# Editing an antibody against a cupin, one side chain at a time

The target is a cupin from Planctomycetota, possibly one domain of a larger protein. The binder is an antibody Fv, made of the variable domains VH and VL.

Target sequence: MLSRTIYQDDQVKAVIFGFGQGQELSEHTASKPAMLFFVKGEASVGLGDDKKDAQAGSWVHMPAGLKHSIKAKTPVVMLLTLLK

Starting design: VH: DVQLQESGPSLVKPSQTLSLTCSVTGDLVARGMWSWIRKFPGNRLEYMGYVYQKGEATYNPSLKSRISITRDTSKNQYYLDLNSVTTEDTATYYCANYDLEYWGQGTLVTVSA VL: DIVLTQSPATLSVTPGNSVSLSCRASQSVAFYLHWYQQKSHESPRLLIKFLDERASGIPSRFSGSGSGTDFTLSINSVETEDFGMYFCQQTATLTHTFGGGTKLEIK

Modelled complex:
Amino acid sequence: MLSRTIYQDDQVKAVIFGFGQGQELSEHTASKPAMLFFVKGEASVGLGDDKKDAQAGSWVHMPAGLKHSIKAKTPVVMLLTLLK
Amino acid sequence: DVQLQESGPSLVKPSQTLSLTCSVTGDLVARGMWSWIRKFPGNRLEYMGYVYQKGEATYNPSLKSRISITRDTSKNQYYLDLNSVTTEDTATYYCANYDLEYWGQGTLVTVSA
Amino acid sequence: DIVLTQSPATLSVTPGNSVSLSCRASQSVAFYLHWYQQKSHESPRLLIKFLDERASGIPSRFSGSGSGTDFTLSINSVETEDFGMYFCQQTATLTHTFGGGTKLEIK
Repeated sequence: MLSRTIYQDDQVKAVIFGFGQGQELSEHTASKPAMLFFVKGEASVGLGDDKKDAQAGSWVHMPAGLKHSIKAKTPVVMLLTLLK
Repeated sequence: DVQLQESGPSLVKPSQTLSLTCSVTGDLVARGMWSWIRKFPGNRLEYMGYVYQKGEATYNPSLKSRISITRDTSKNQYYLDLNSVTTEDTATYYCANYDLEYWGQGTLVTVSA
Repeated sequence: DIVLTQSPATLSVTPGNSVSLSCRASQSVAFYLHWYQQKSHESPRLLIKFLDERASGIPSRFSGSGSGTDFTLSINSVETEDFGMYFCQQTATLTHTFGGGTKLEIK
């Protein structure tokens, strides 16, 4: 699992993630809202107690304080936008 | 400016409950996510857990059966209770916000017979 | 739990020289890696958040870099007020964990 910051200012941090098949970002929370956009591949996304499938074109909003997780089913490219 | 300050006993006997208060100024406990951290002798830091907006708490699994983190939004305070302490719980205890940007001054708690 | 291994345990440096402190994670933490300074008798102070973002009020001589599992805190031209303990922390996975620290001391 690799990540690279592609944009940052006082309001927003944008990070591109690359997942190999079966890689995951385990249960995680943040103090600020965030959005995920799946550029390529398929993943399982945990949002609190729910699980959702995500694929290329999927967009996910994560409120502050919501526990979440991501597990790649295929190789995945995902954009994280973290609000400040 | 956000400020946090720990208060409570500096000496606790084994098997008793360690209870600490964090008083917050410059922000509302009701609106934030708030942590407890401890530092053992020898400079080892341990994240203990946090409480968030709806009063739910998440704990370090190693402490899960002994720890409680609660809050009182009317007093703008949040609390640590650690049950059944042993000498291994001797540490400096810090309260902090979730992002660990603002820390209390720390309070040394010694567990000794 | 994710284990963070910091090295060296102690680093001696003459003021004015530059240093690098290492933090290695047992598994990828992506960019969720933070750095703290703690001087004697003080609370920890956030230096760098999210890999490379300096916290408010932190001098530009501090910088963070790395990726995934291998991270570095760099201090250019160390000043006398910089001596103390340095800790890394990961927040990629609950429970959050800290490294064991590096003591920066005067040579």

The site spans strands, which carry target residues such as Lys13, Val15, Phe17, Leu25, Leu80 and Leu82, and loops, which contribute Ser26 through Ser31, Gly65, Lys67 and Lys84.

Structures and outcomes alike are computed predictions, not laboratory measurements. Each step edits the parent, meaning the best design so far. Binder residues are marked VH or VL, and unmarked residues belong to the target. Numbering is sequential along each chain.

## Step 1: VL p.Glu53Gln

Problem: Is this CDR-L2 edit enhancing, neutral or detrimental?

Solution: Strongly detrimental to predicted affinity. VL Glu53 rests against Gln8 and forms salt bridges with Lys13 and Lys84. Glutamine has a similar shape but no charge, and the variant cannot be placed reliably on the target. The charge probably matters.

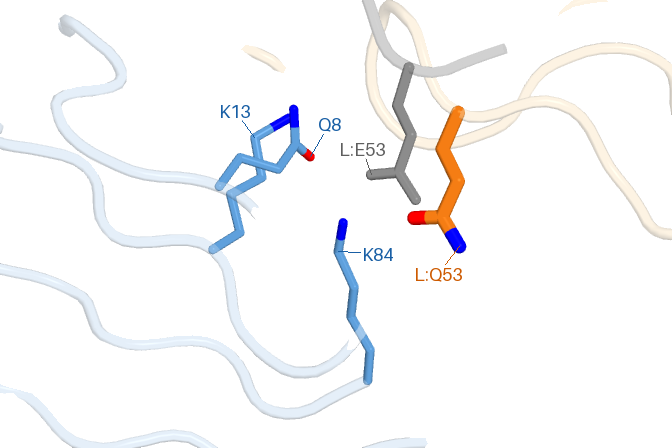
VL p.Glu53Gln, with the old side chain gray, the new one orange, and target residues Gln8, Lys13 and Lys84 blue. Only one of the repeated predictions is pictured each time, with dashes for its possible hydrogen bonds; the discussion ignores those that don't recur across predictions.

## Step 2: VL p.Tyr32Gly

Problem: Can this CDR-L1 edit go in without costing binding?

Solution: No, predicted binding drops sharply. VL Tyr32 nestles against Phe17, Leu25 and His28. With glycine, no convincing complex emerges, plausibly because nothing fills the ring's space.

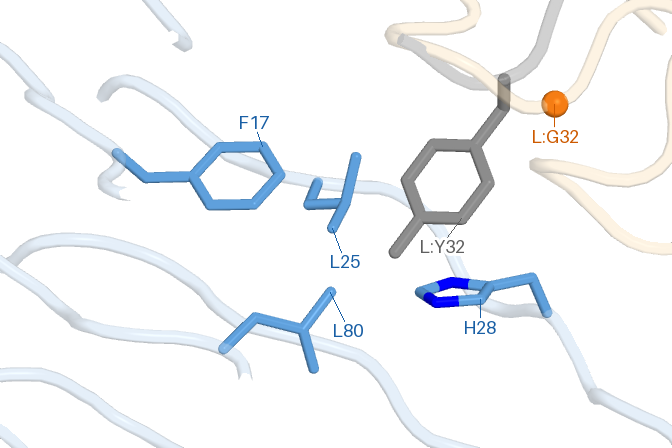
VL p.Tyr32Gly beside target Phe17, Leu25, His28 and Leu80.

## Step 3: VL p.Glu53Tyr

Problem: Will tyrosine here let the binder engage more strongly?

Solution: No, less strongly in the prediction. The binding arrangement is again uncertain. Tyrosine costs less than glutamine, but neither offers the two target lysines a negative charge.

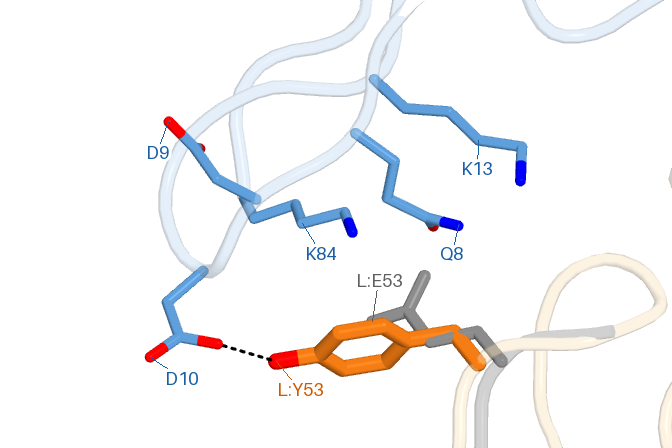
VL p.Glu53Tyr near target Gln8, Asp9, Asp10, Lys13 and Lys84.

## Step 4: VL p.Ala30Asp

Problem: What does this CDR-L1 edit do to binding?

Solution: Predicted binding weakens. The methyl group of VL Ala30 lies against Phe17, while the aspartate variant has no dependable placement. A carboxylate is probably a poor neighbour for that nonpolar ring.

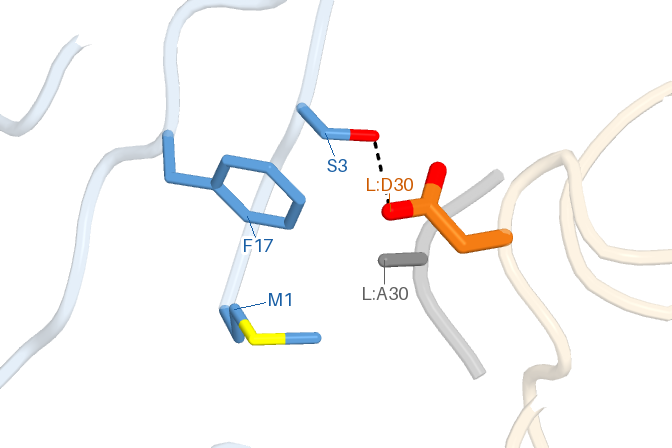
VL p.Ala30Asp with target Met1, Ser3 and Phe17.

## Step 5: VH p.Asp99Thr

Problem: Would this CDR-H3 edit make the complex more or less stable?

Solution: Less stable, as modelled. VH Asp99 hydrogen-bonds to Ser31, which threonine only grazes, perhaps because its hydroxyl cannot stand in for the carboxylate. VH Tyr52 gains contact with Lys67, but VH Thr58 loses its hydrogen bond there, VL Phe50 leaves Leu82, and VL Asp52 loses its salt bridge to Lys13.

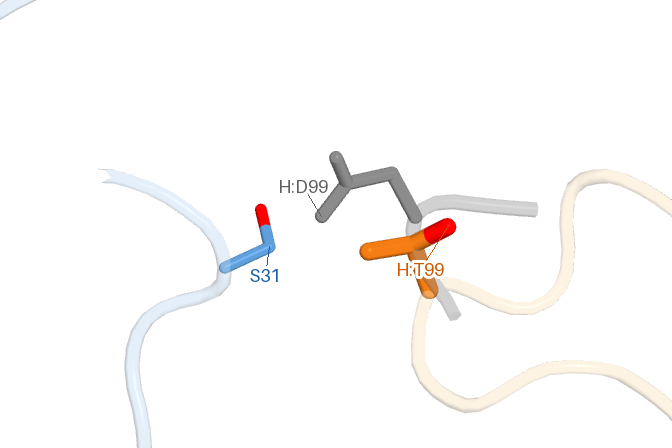
VH p.Asp99Thr next to target Ser31.

## Step 6: VH p.Tyr52Ser

Problem: Is this CDR-H2 variant a worse binder than the parent, still the starting design?

Solution: No, it is predicted to be far better, and it becomes the parent. VH Tyr52 only brushes Gly65, and serine makes no lasting target contact. Elsewhere, VL Leu94 gains packing against Lys67, while VL Ala92 loses a backbone hydrogen bond to His28. Removing a bulky, little-used ring may let the surrounding loops settle, though the contacts alone do not explain so large a gain.

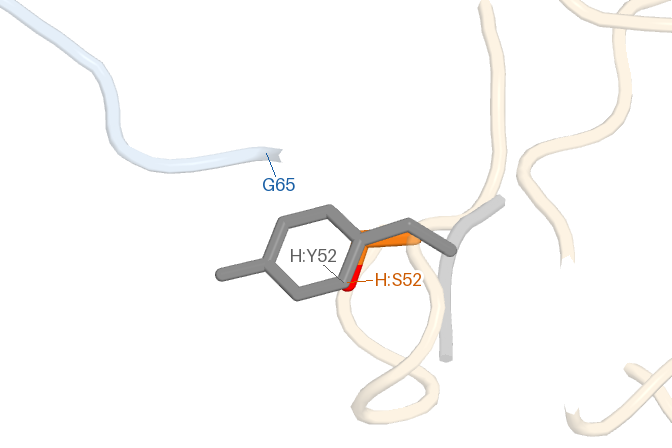
VH p.Tyr52Ser near target Gly65.

## Step 7: VL p.Ala92Leu

Problem: Does this CDR-L3 edit help, harm or leave affinity alone?

Solution: It greatly harms predicted affinity. VL Ala92 skims Leu25 through His28. Leucine packs against Leu25, and VL Glu53 gains contact with Gln8, but VL Tyr32 loses Leu25 and VL Phe50 loses its packing against Lys13. The larger side chain seems to displace a more useful partner.

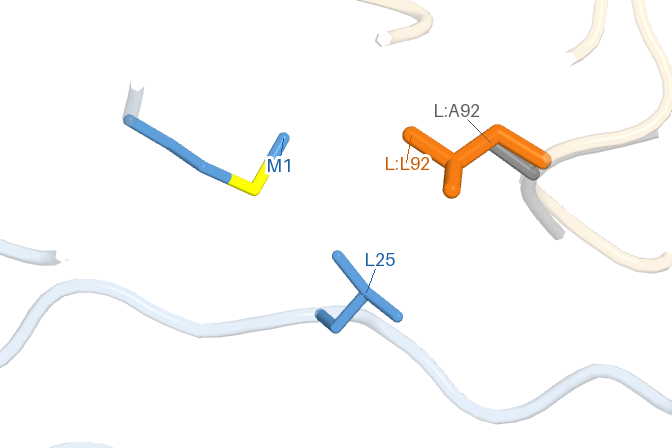
VL p.Ala92Leu with target Met1 and Leu25.

## Step 8: VH p.Tyr98Asn

Problem: Can this CDR-H3 edit be made without losing binding?

Solution: No, binding is expected to fall steeply. VH Tyr98 leans on Thr29, whereas asparagine finds no steady partner on the target. A new hydrogen bond from VH Gln53 to the Ala64 backbone apparently cannot make up for the ring.

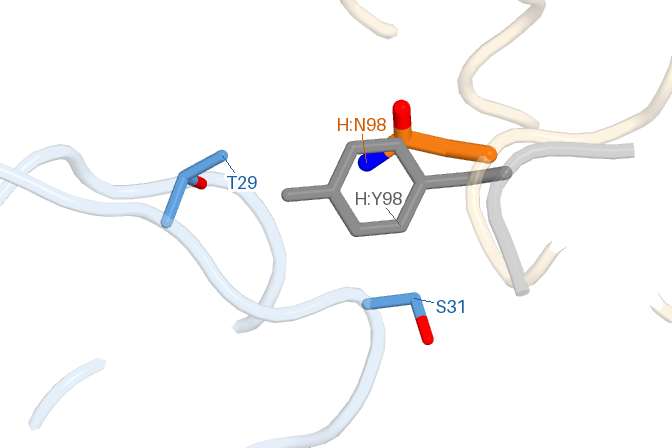
VH p.Tyr98Asn beside target Thr29 and Ser31.

## Step 9: VH p.Asp99His

Problem: Will histidine here tighten the binder's hold?

Solution: No, the predicted hold is far weaker. The parent has aspartate's hydrogen bond to Ser31, while the variant yields no trustworthy complex. Together with threonine, this suggests a preference for a compact, charged acceptor.

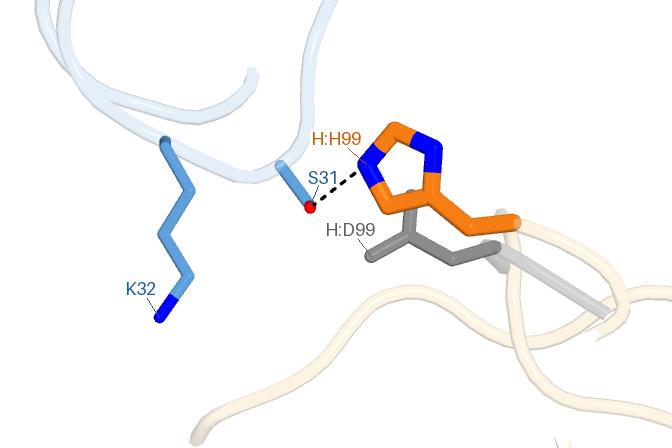
VH p.Asp99His near target Ser31 and Lys32.

## Step 10: VL p.Tyr32Arg

Problem: What consequence does arginine here have for binding?

Solution: Computed binding becomes much weaker. In this parent, VL Tyr32 touches Leu25 and His28 and hydrogen-bonds to the latter. Arginine keeps only the His28 packing, although VH Tyr98 gains a hydrogen bond to the Thr29 backbone and VL Glu53 meets Gln8. A flexible, charged chain probably fits this partly nonpolar patch less well than a ring.

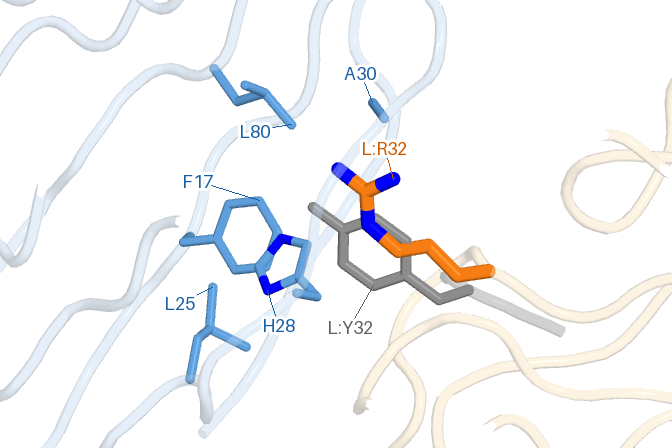
VL p.Tyr32Arg among target Phe17, Leu25, His28, Ala30 and Leu80.

## Step 11: VH p.Tyr50His

Problem: Is the complex more or less stable with this CDR-H2 edit?

Solution: Less stable, by prediction. VH Tyr50 lightly touches Thr29 and Lys67. Histidine grazes only Thr29, and VH Tyr98 gains a hydrogen bond to that residue's backbone. These small shifts do not clearly explain the loss.

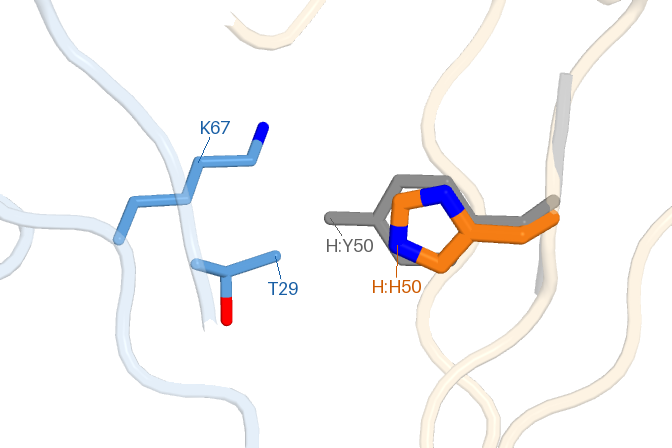
VH p.Tyr50His with target Thr29 and Lys67.

## Step 12: VL p.Phe31Tyr

Problem: Does this CDR-L1 variant bind worse than the parent?

Solution: Yes, it is predicted to be far worse. VL Phe31 sits against Lys13, Val15, Phe17 and Leu80. Tyrosine keeps these contacts, its backbone hydrogen-bonds to Ser3, and VL Tyr32 gains Phe17. However, VL Phe50 stops packing against Lys13 and Leu82, and VL Asp52 loses its Lys13 salt bridge. Making room for the hydroxyl may push CDR-L2 out of position.

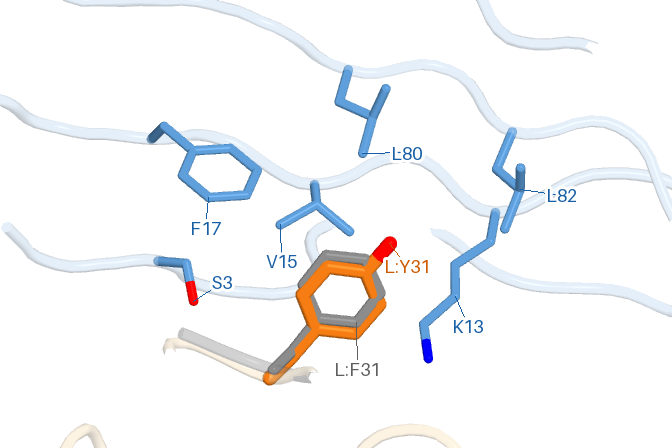
VL p.Phe31Tyr among target Ser3, Lys13, Val15, Phe17, Leu80 and Leu82.

## Step 13: VL p.Phe50Pro

Problem: Is this CDR-L2 edit favorable, neutral or unfavorable?

Solution: Very unfavorable for modelled affinity. VL Phe50 lies against Lys13 and Leu82, and its backbone hydrogen-bonds to Lys13. With proline, the binder's position is unresolved. Losing the ring and constraining the backbone could both contribute.

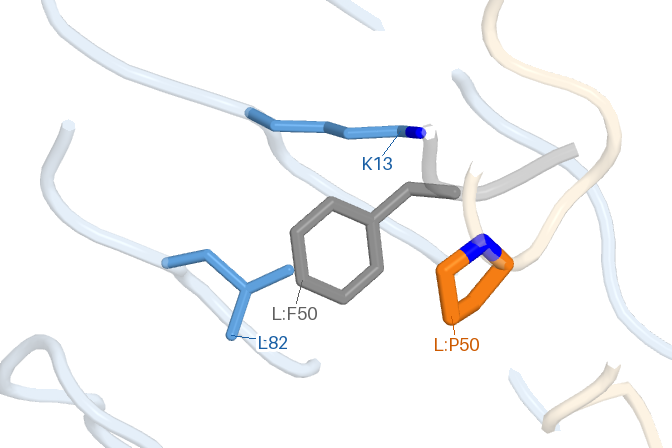
VL p.Phe50Pro beside target Lys13 and Leu82.

## Step 14: VL p.Phe50Ile

Problem: Can isoleucine go here without sacrificing binding?

Solution: No, predicted binding falls a long way. Isoleucine still touches Lys13 but lacks the Leu82 contact and the backbone hydrogen bond, and VL Phe31 loses Lys13. The position seems to need the ring's shape and reach as well as its hydrophobicity.

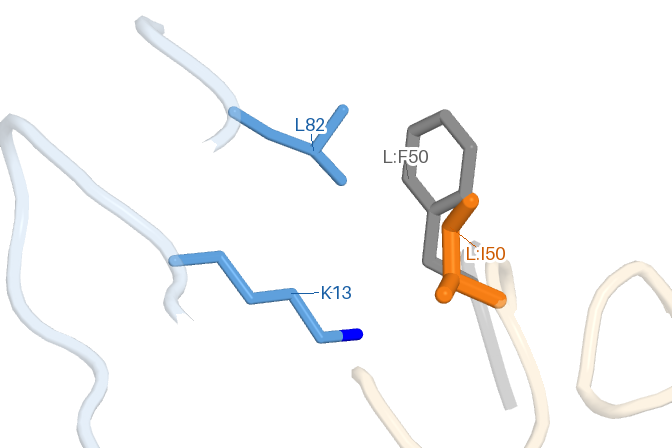
VL p.Phe50Ile beside target Lys13 and Leu82.

## Step 15: VL p.Ala30Arg

Problem: Will arginine here engage the target more strongly?

Solution: No, much less strongly, as computed. Arginine adds Met1 and Leu25 to alanine's Phe17 contact. Meanwhile, VL Tyr32 loses Leu25, VL Phe50 loses its Lys13 packing, and the backbone hydrogen bond between VL Leu94 and Glu27 disappears. The long side chain probably disturbs the surrounding fit.

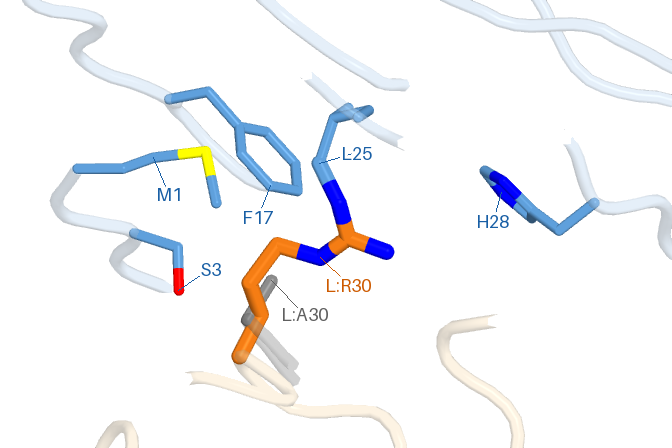
VL p.Ala30Arg with target Met1, Ser3, Phe17, Leu25 and His28.

## Step 16: VL p.Ala30Ser

Problem: How does binding respond to serine here?

Solution: Predicted binding weakens. Serine keeps the Phe17 contact and adds a hydrogen bond to Ser3, so the contacts leave the drop unexplained. All three replacements are larger and more polar than alanine, which suggests that a small, nonpolar group suits this spot.

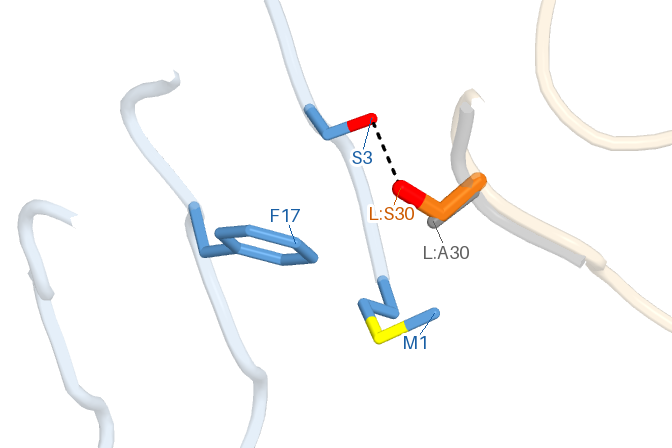
VL p.Ala30Ser with target Met1, Ser3 and Phe17.

## Step 17: VL p.Thr93Ser

Problem: Would this CDR-L3 edit leave the complex more or less stable?

Solution: More stable in the prediction, so the edit is kept. Threonine and serine both just skim Ser26, Glu27 and His28. Dropping a methyl group may ease the loop's fit, but the contacts show no clear cause.

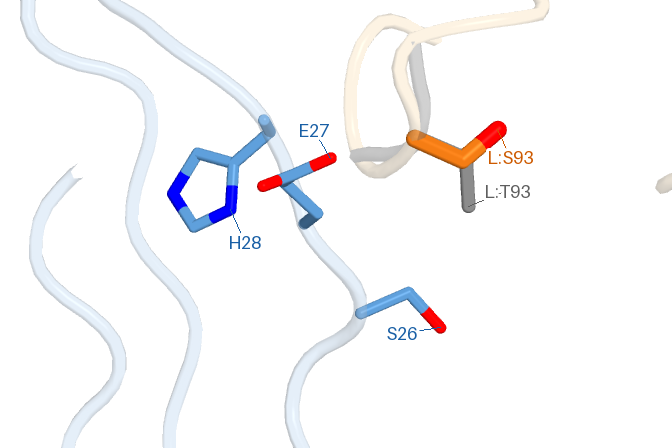
VL p.Thr93Ser along target Ser26, Glu27 and His28.

## The final design: VH p.Tyr52Ser + VL p.Thr93Ser

The best design carries these two edits and is predicted to bind far better than the start, with a confidently modelled interface.

Final sequence: VH: DVQLQESGPSLVKPSQTLSLTCSVTGDLVARGMWSWIRKFPGNRLEYMGYVSQKGEATYNPSLKSRISITRDTSKNQYYLDLNSVTTEDTATYYCANYDLEYWGQGTLVTVSA VL: DIVLTQSPATLSVTPGNSVSLSCRASQSVAFYLHWYQQKSHESPRLLIKFLDERASGIPSRFSGSGSGTDFTLSINSVETEDFGMYFCQQTASLTHTFGGGTKLEIK

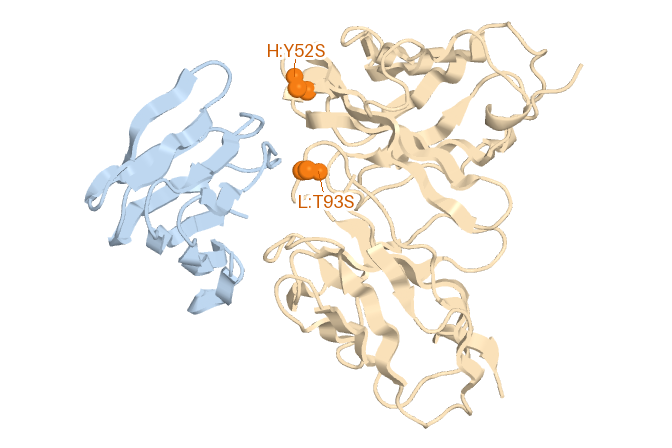
The whole complex, with the target pale blue, the binder pale orange, and VH Ser52 and VL Ser93 as orange spheres.

## What this target wants from a binder

The predictions favor an aromatic core in VL: VL Phe31 over Val15, Phe17 and Leu80, VL Tyr32 against Leu25 and His28, and VL Phe50 against Lys13 and Leu82. Beside it, they favor small side chains at VL Ala30 and VL Ala92, and a negative charge at VL Glu53 facing Lys13 and Lys84. VL Asp52 also pairs with Lys13, though no edit tests it.

Along the target's loops, they favor keeping the ring of VH Tyr98 on Thr29, the carboxylate of VH Asp99 at Ser31, and VH Tyr50 nearby. VH Met33, VH Thr58 and VL Leu94 add contacts that remain untested.

Both predicted gains come from trimming a marginally engaged side chain to serine, at VH 52 and VL 93. The predictions argue against altering the core rings, neutralizing the tested acids or enlarging the two alanines, even when the new side chain adds contacts of its own.